A tryptophan on a strand of the target, an ArsR family transcriptional regulator from Cellvibrionales, is the most distinctive residue of this site, which also takes in nearby loops and helices. The binder is a nanobody. All structures and binding changes here are computational predictions, with no measurement to confirm them.

Target sequence: MNSFSAIADPTRRRIMESLAQGPLSSGEIAGLFQISAPAVSQHLKTLREAGLVQVRIEAQWRIYELDREGVDKLVAWVSMLGSSEMAGCDYRKHY

Starting nanobody: DVQLQASGGGSVQAGGSLRLSCVASQNISSLIAIGWYRQVPGSQRERVALIMKGRISYAGSVEGRFTISRDNAKNSIYLQMNNLKPEDSAVYYCRALRRDIYWGQGTQVTVSS

A model of the two together, with the target as the first chain:
Amino acid sequence: MNSFSAIADPTRRRIMESLAQGPLSSGEIAGLFQISAPAVSQHLKTLREAGLVQVRIEAQWRIYELDREGVDKLVAWVSMLGSSEMAGCDYRKHY
Amino acid sequence: DVQLQASGGGSVQAGGSLRLSCVASQNISSLIAIGWYRQVPGSQRERVALIMKGRISYAGSVEGRFTISRDNAKNSIYLQMNNLKPEDSAVYYCRALRRDIYWGQGTQVTVSS
């Protein structure tokens, strides 16, 4: 799944916002959003397959964090759309 | 917001013991998770011990030597560190999760060989 489809879901966007604060285990994510472990697993799988999160195992913990490369690609795309040169070409503005 | 104040760090010889304390500004029973992390310069913070919904878990490198506990009446958690090794030297942080992640100030633990 590409990154745009992955972030269309509001729960997946909220998961990413929480991960921007720092790494979280899958159990912590389930607690934050009060959703079942299978639902969390599916959301995290979707985000991981889209290249937006990565996982590591620490003892019994599955620790998730943002994948900087995948997030940077989204930032670059949004930044290109928000180019100030295109915004400054609005002919309807008058003094 | 949750404010956390950690203390109890210091220097000790290998084989010694230390007890860390962390006081929270809010009722710790309302938190999703609370626990201890540590960081050696140049590395990521690593999870050491965690309390989540009454369950306690440890990193494998400290299991059997470290014990996390809590006192709800004092809004505090503790880390009893026994049989300390030089590789346990780090800055120790307490961390809480409610809606956001909250960190305490670090407390240095130094274990001399």

Numbering is sequential along each chain and follows no antibody scheme. Initially, binder Arg47, Leu50 and Ser57 meet that tryptophan, target Trp61. Binder Arg47 and Arg95 form salt bridges with target Glu28, while CDR3 stretches across target Gln21, Leu24 and Leu32. Each trial mutates the reference, meaning the best design so far.

## Trial 1

Leu50Arg/Ile101Tyr is predicted to bind far worse. In the reference, CDR2 Leu50 rests against target Trp61, and CDR3 Ile101 lies along target Gln21, Gly22 and Leu24. The variant has no reliable pose, so either the added charge or the larger ring could be responsible.

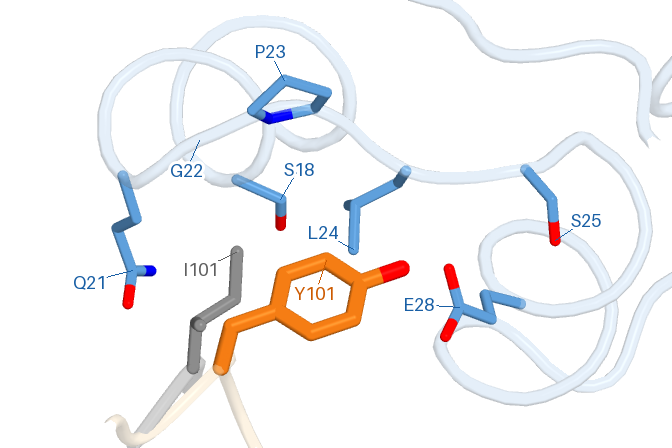
Ile101Tyr near target Gln21, Gly22 and Leu24, overlaid on the reference pose, with the old side chain gray, the new one orange and target residues blue. The close-ups each come from a single predicted structure, whose polar contacts are dashed; only those that persist from model to model count as bonds in the text.

## Trial 2

Tyr58Arg/Arg95Trp/Leu97Thr is predicted to be severely damaging, and no dependable placement emerges. Tryptophan cannot reproduce the salt bridge from CDR3 Arg95 to target Glu28, and threonine offers less nonpolar surface to target Leu24 and Leu32. CDR2 Tyr58 only grazes the target in the reference.

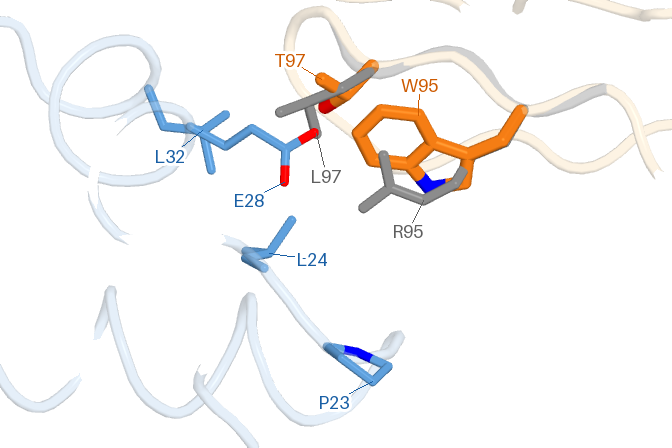
Arg95Trp/Leu97Thr near target Pro23, Leu24, Glu28 and Leu32, overlaid on the reference pose.

## Trial 3

With Ser57Phe/Arg98Leu, the nanobody is predicted to bind much worse, and its position becomes uncertain. CDR2 Ser57 fits against target Gln60 and hydrogen-bonds to Trp61, whereas CDR3 Arg98 is peripheral. Swapping a small hydroxyl side chain for a bulky ring is thus the likelier cause.

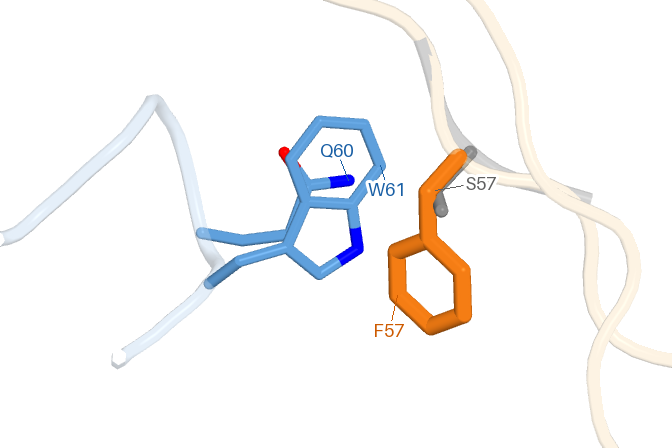
Ser57Phe beside target Gln60 and Trp61, overlaid on the reference pose.

## Trial 4

Ile32Gln/Arg98Asp is predicted to be damaging. In CDR1, glutamine gains a hydrogen bond to the target Gly31 backbone but gives up isoleucine's contact with target Leu32. Binder Asp98 stays marginal. The pose shifts, binder Ser57 loses its bond to target Trp61, and Arg47 trades target Glu28 for Glu58. The new polar contacts apparently do not repay the losses.

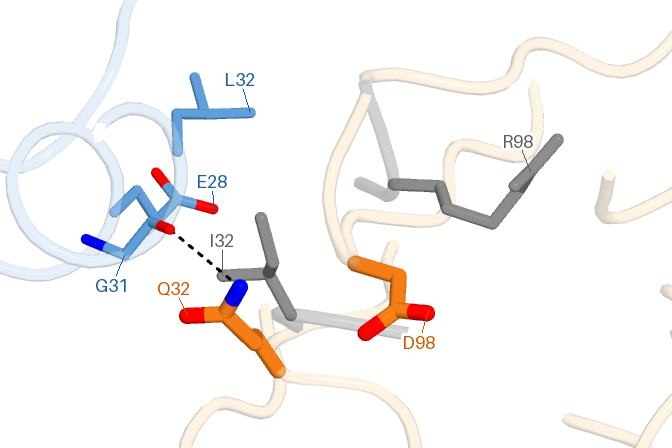
Ile32Gln/Arg98Asp with target Glu28, Gly31 and Leu32.

## Trial 5

Ile32Leu/Ser57Ala/Leu97Ile is predicted to bind worse. Binder residue 32 loses target Leu32, residue 97 loses target Leu24, and Ala57 touches target Trp61 without hydrogen-bonding to it. The pose also moves. Leucine and isoleucine differ only in branching, so shape may matter here, though the missing hydroxyl is another explanation.

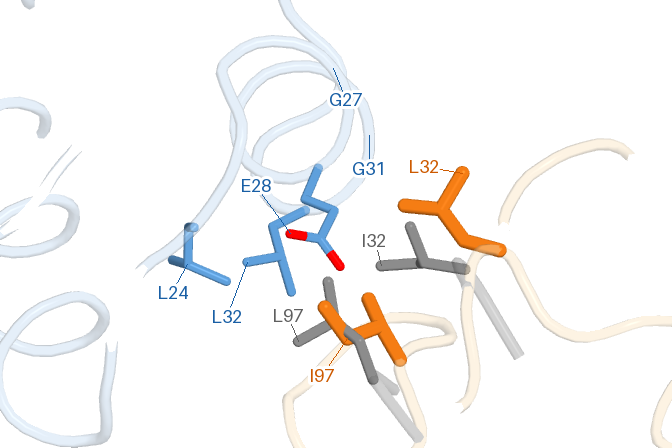
Leu97Ile/Ile32Leu with target Leu24, Glu28, Gly31 and Leu32.

## Trial 6

Ala33Ser/Leu97Phe is predicted to be advantageous and becomes the reference. CDR1 Ser33 adds a hydrogen bond to target Glu28, which alanine could only touch. Phe97 keeps leucine's contacts with target Leu24, Glu28 and Leu32, plausibly covering them more fully. Either mutation could supply the gain. Framework Arg47 also switches from target Glu28 to Glu58, despite approaching the positive target Arg56. The same switch occurs in trials 4 and 5, so it is no guarantee of improvement.

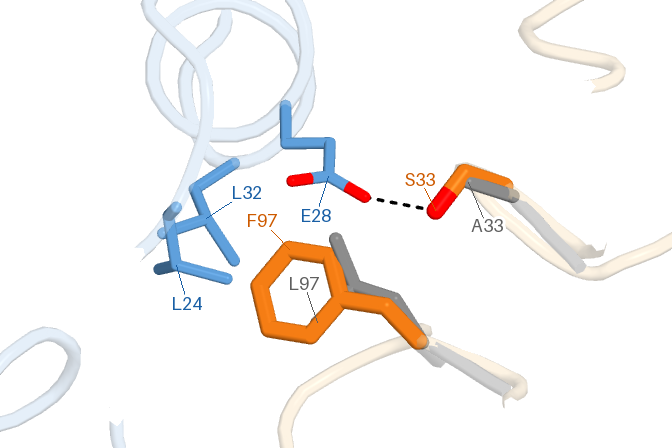
Leu97Phe/Ala33Ser with target Leu24, Glu28 and Leu32.

## Trial 7

Ser57Asn/Arg98His/Arg99Tyr is predicted to bind worse. CDR3 Tyr99 removes a positive charge near target Arg14 and reaches target Leu32, both seemingly helpful. However, binder Asn57 lacks serine's hydrogen bond to target Trp61 and its contact with Gln60, which may outweigh those gains. Binder His98 makes no lasting contact.

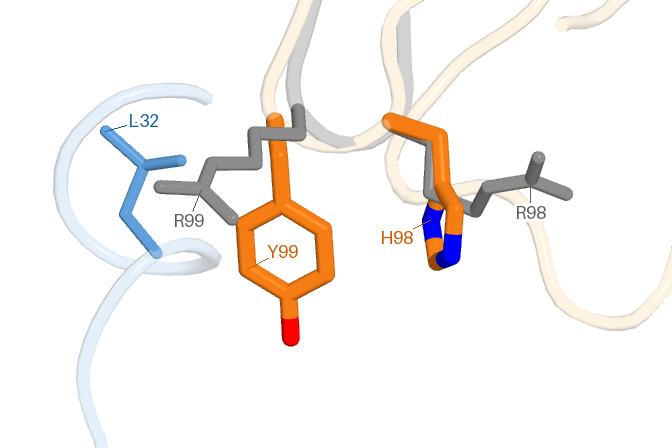
Arg99Tyr/Arg98His near target Leu32.

## Trial 8

For Arg95Asp/Asp100Glu the prediction is severe damage, with no credible pose. Aspartate puts a negative charge where binder Arg95 pairs with target Glu28, presumably turning attraction into repulsion. Glutamate lengthens a CDR3 side chain that hydrogen-bonds to target Gln21, which seems the milder change.

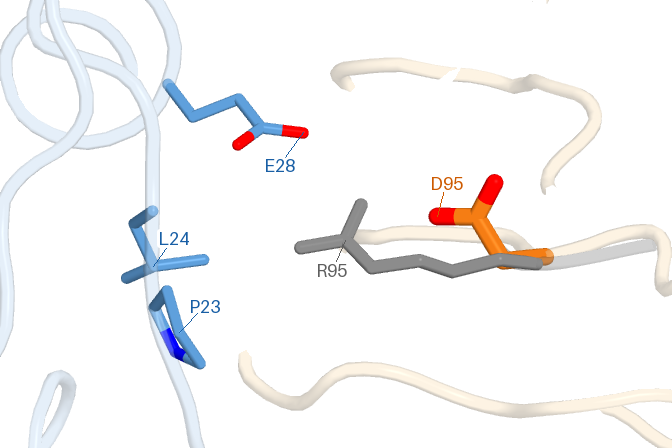
Arg95Asp near target Pro23, Leu24 and Glu28, overlaid on the reference pose.

## Trial 9

Ser57Tyr/Asp100Arg is predicted to bind far worse, and the complex cannot be placed with confidence. As in trial 3, a ring at binder position 57 may be too large to sit against target Gln60 and Trp61. The charge reversal beside target Gln21 could also contribute.

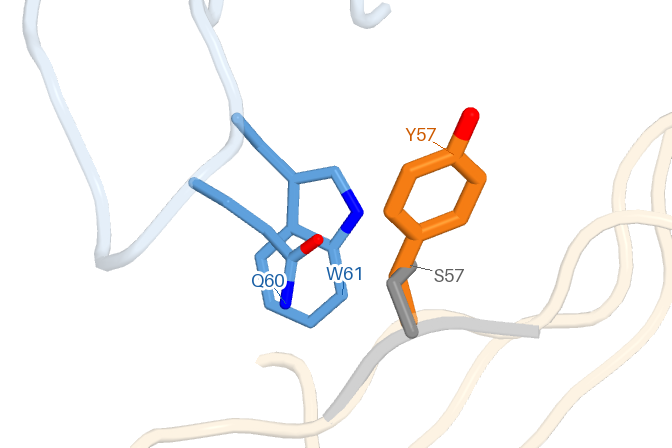
Ser57Tyr beside target Gln60 and Trp61, overlaid on the reference pose.

## Trial 10

Met52Val/Arg99Pro is predicted to bind better, and both mutations are carried forward. CDR2 Val52 holds methionine's contacts with target Gly27 and Glu28 using a shorter, less flexible side chain. Pro99 removes the charge near target Arg14, touches target Leu32 and hydrogen-bonds through its backbone to target Gln21. Binder Ala59 also reaches target Trp61. Together these changes seem to outweigh the hydrogen bonds lost from binder Arg95 to target Pro23 and from Asp100 to target Gln21.

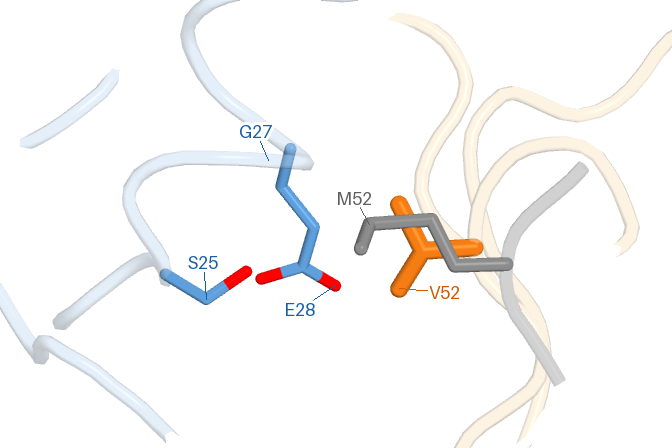
Met52Val with target Ser25, Gly27 and Glu28.

## Trial 11

Tyr58Leu/Arg95Val is predicted to be highly damaging and yields no trustworthy pose. Valine cannot form Arg95's salt bridge with target Glu28, the simplest explanation. Binder Tyr58 bonds to target Gln60 through its backbone, which leucine could in principle still do.

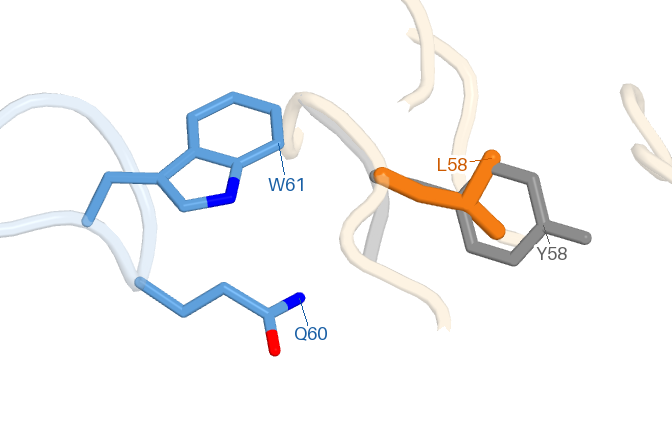
Tyr58Leu near target Gln60 and Trp61, overlaid on the reference pose.

## Trial 12

Ile32Leu/Val52Ser/Ile101Tyr is predicted to bind much worse, leaving the binding mode unresolved. Serine removes nonpolar surface from the contact with target Gly27 and Glu28. The other mutations, facing target Leu32 and Gln21 respectively, have each appeared in an unfavorable combination already, so the cause cannot be singled out.

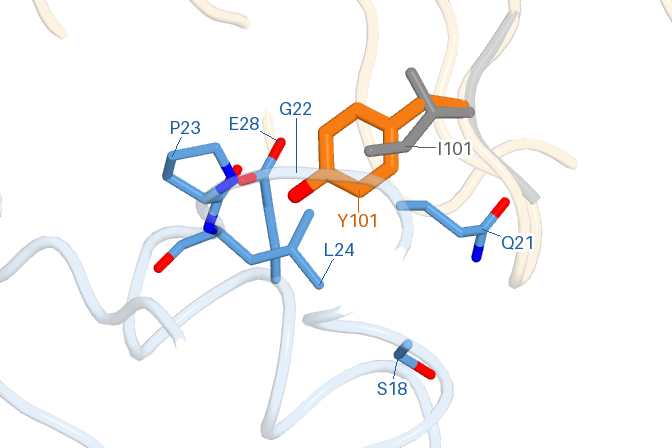
Ile101Tyr near target Gln21, Gly22 and Leu24, overlaid on the reference pose.

## Trial 13

A large loss in binding is predicted for Ile32Met/Val52Leu/Pro99Asn. Binder Met32 no longer reaches target Leu32, and Leu52 leaves target Gly27 and Glu28 for Trp61. Binder Asn99 loses the backbone bond to target Gln21 and only brushes Leu32. Contact with the target helix thins in several places at once, probably explaining the drop.

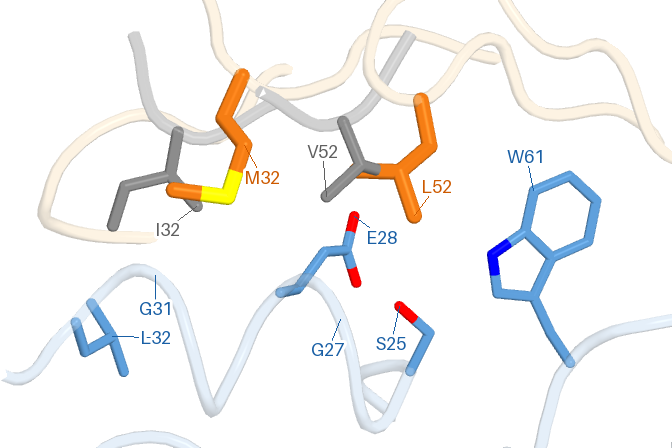
Ile32Met/Val52Leu with target Gly27, Glu28, Gly31, Leu32 and Trp61.

## Trial 14

Phe97Trp/Asp100Ser is predicted to be strongly damaging, with no convincing pose. Binder Asp100 now hardly meets target Gln21, so suspicion falls on tryptophan, which may overfill the space Phe97 occupies against target Leu24, Glu28 and Leu32.

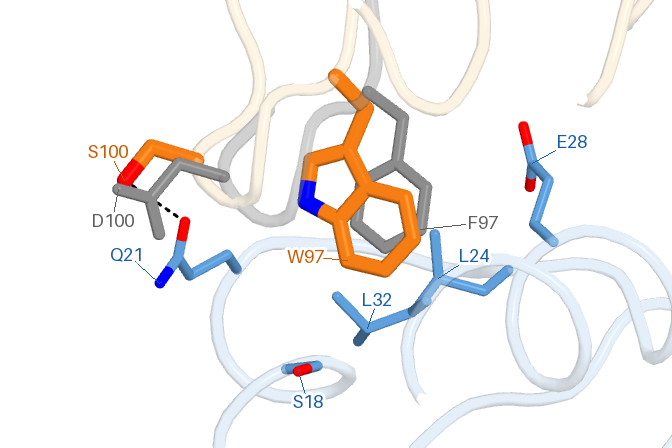
Phe97Trp/Asp100Ser near target Gln21, Leu24, Glu28 and Leu32, overlaid on the reference pose.

## Trial 15

Ala59Val/Pro99Val is predicted to be tolerated, with essentially no change, and the reference stays. CDR2 Val59 still touches target Trp61. Binder Val99 keeps the backbone bond to target Gln21 but loses target Leu32, suggesting that the proline ring is not essential.

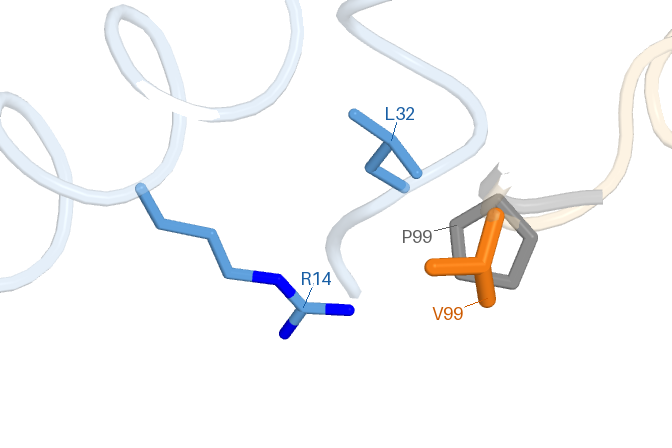
Pro99Val with target Arg14 and Leu32.

## Trial 16

Leu50Ile/Tyr58Met is predicted to bind far worse and has no well-defined pose. Altered branching may spoil binder Leu50's fit against target Trp61, or Tyr58's ring may support CDR2 itself. The contacts alone do not explain so large an effect.

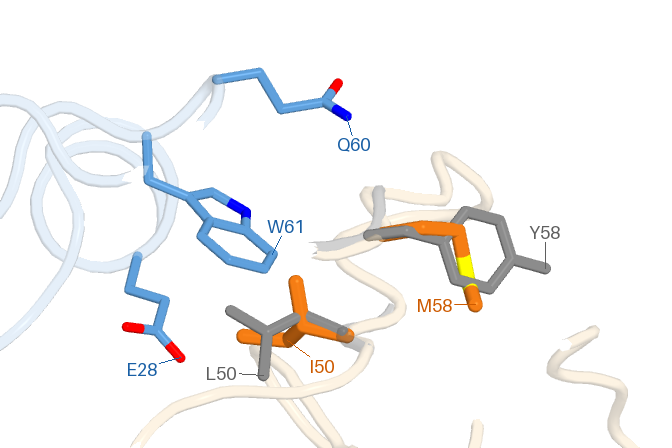
Leu50Ile/Tyr58Met near target Glu28, Gln60 and Trp61, overlaid on the reference pose.

## Trial 17

Leu31Phe/Arg55Lys/Asp100Leu is predicted to be advantageous and replaces the reference. Neither CDR1 position 31 nor CDR2 position 55 touches the target consistently, before or after, and Leu100 skims target Gln21 as aspartate does. Binder Arg95 regains its hydrogen bond to the target Pro23 backbone. The benefit may be indirect, as the mutated residues' own contacts do not account for it.

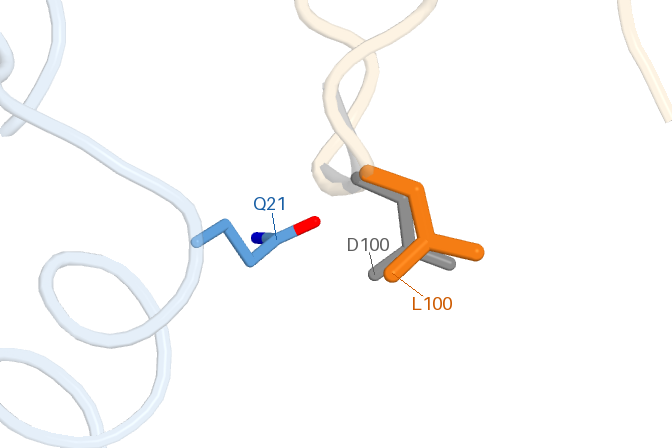
Asp100Leu beside target Gln21.

## What the predictions favor

The best design is that of trial 17, combining Leu31Phe/Ala33Ser/Met52Val/Arg55Lys/Leu97Phe/Arg99Pro/Asp100Leu. It is predicted to bind far better than the starting nanobody, and its interface is modelled with confidence.

Final nanobody: DVQLQASGGGSVQAGGSLRLSCVASQNISSFISIGWYRQVPGSQRERVALIVKGKISYAGSVEGRFTISRDNAKNSIYLQMNNLKPEDSAVYYCRAFRPLIYWGQGTQVTVSS

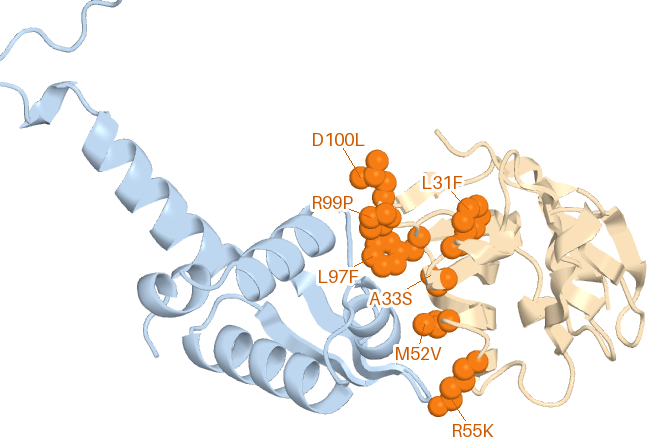
The final complex, with the target pale blue, the binder pale orange and side chains that differ from the start as orange spheres.

Because mutations always come in groups, preferences at single positions remain inferences. At target Glu28, the predictions favor a positive partner, binder Arg95, together with a small hydrogen-bond donor, Ser33. The surrounding surface, target Leu24, Gly27, Gly31 and Leu32, suits closely fitted nonpolar side chains: binder Ile32, Val52 and Phe97.

Around target Trp61, they favor binder Leu50, a small hydroxyl at Ser57, and alanine or valine at 59, with Tyr58 retained and Arg47 paired with target Glu58. Target Gln21 is held by the CDR3 backbone at Ile101 and at position 99, where uncharged proline or valine avoids repelling target Arg14.

The changes to avoid are those seen only in designs predicted to bind worse: replacing binder Arg95, Ser57, Ile32, Leu50 or Tyr58, even conservatively, or introducing tyrosine at 101 or tryptophan at 97.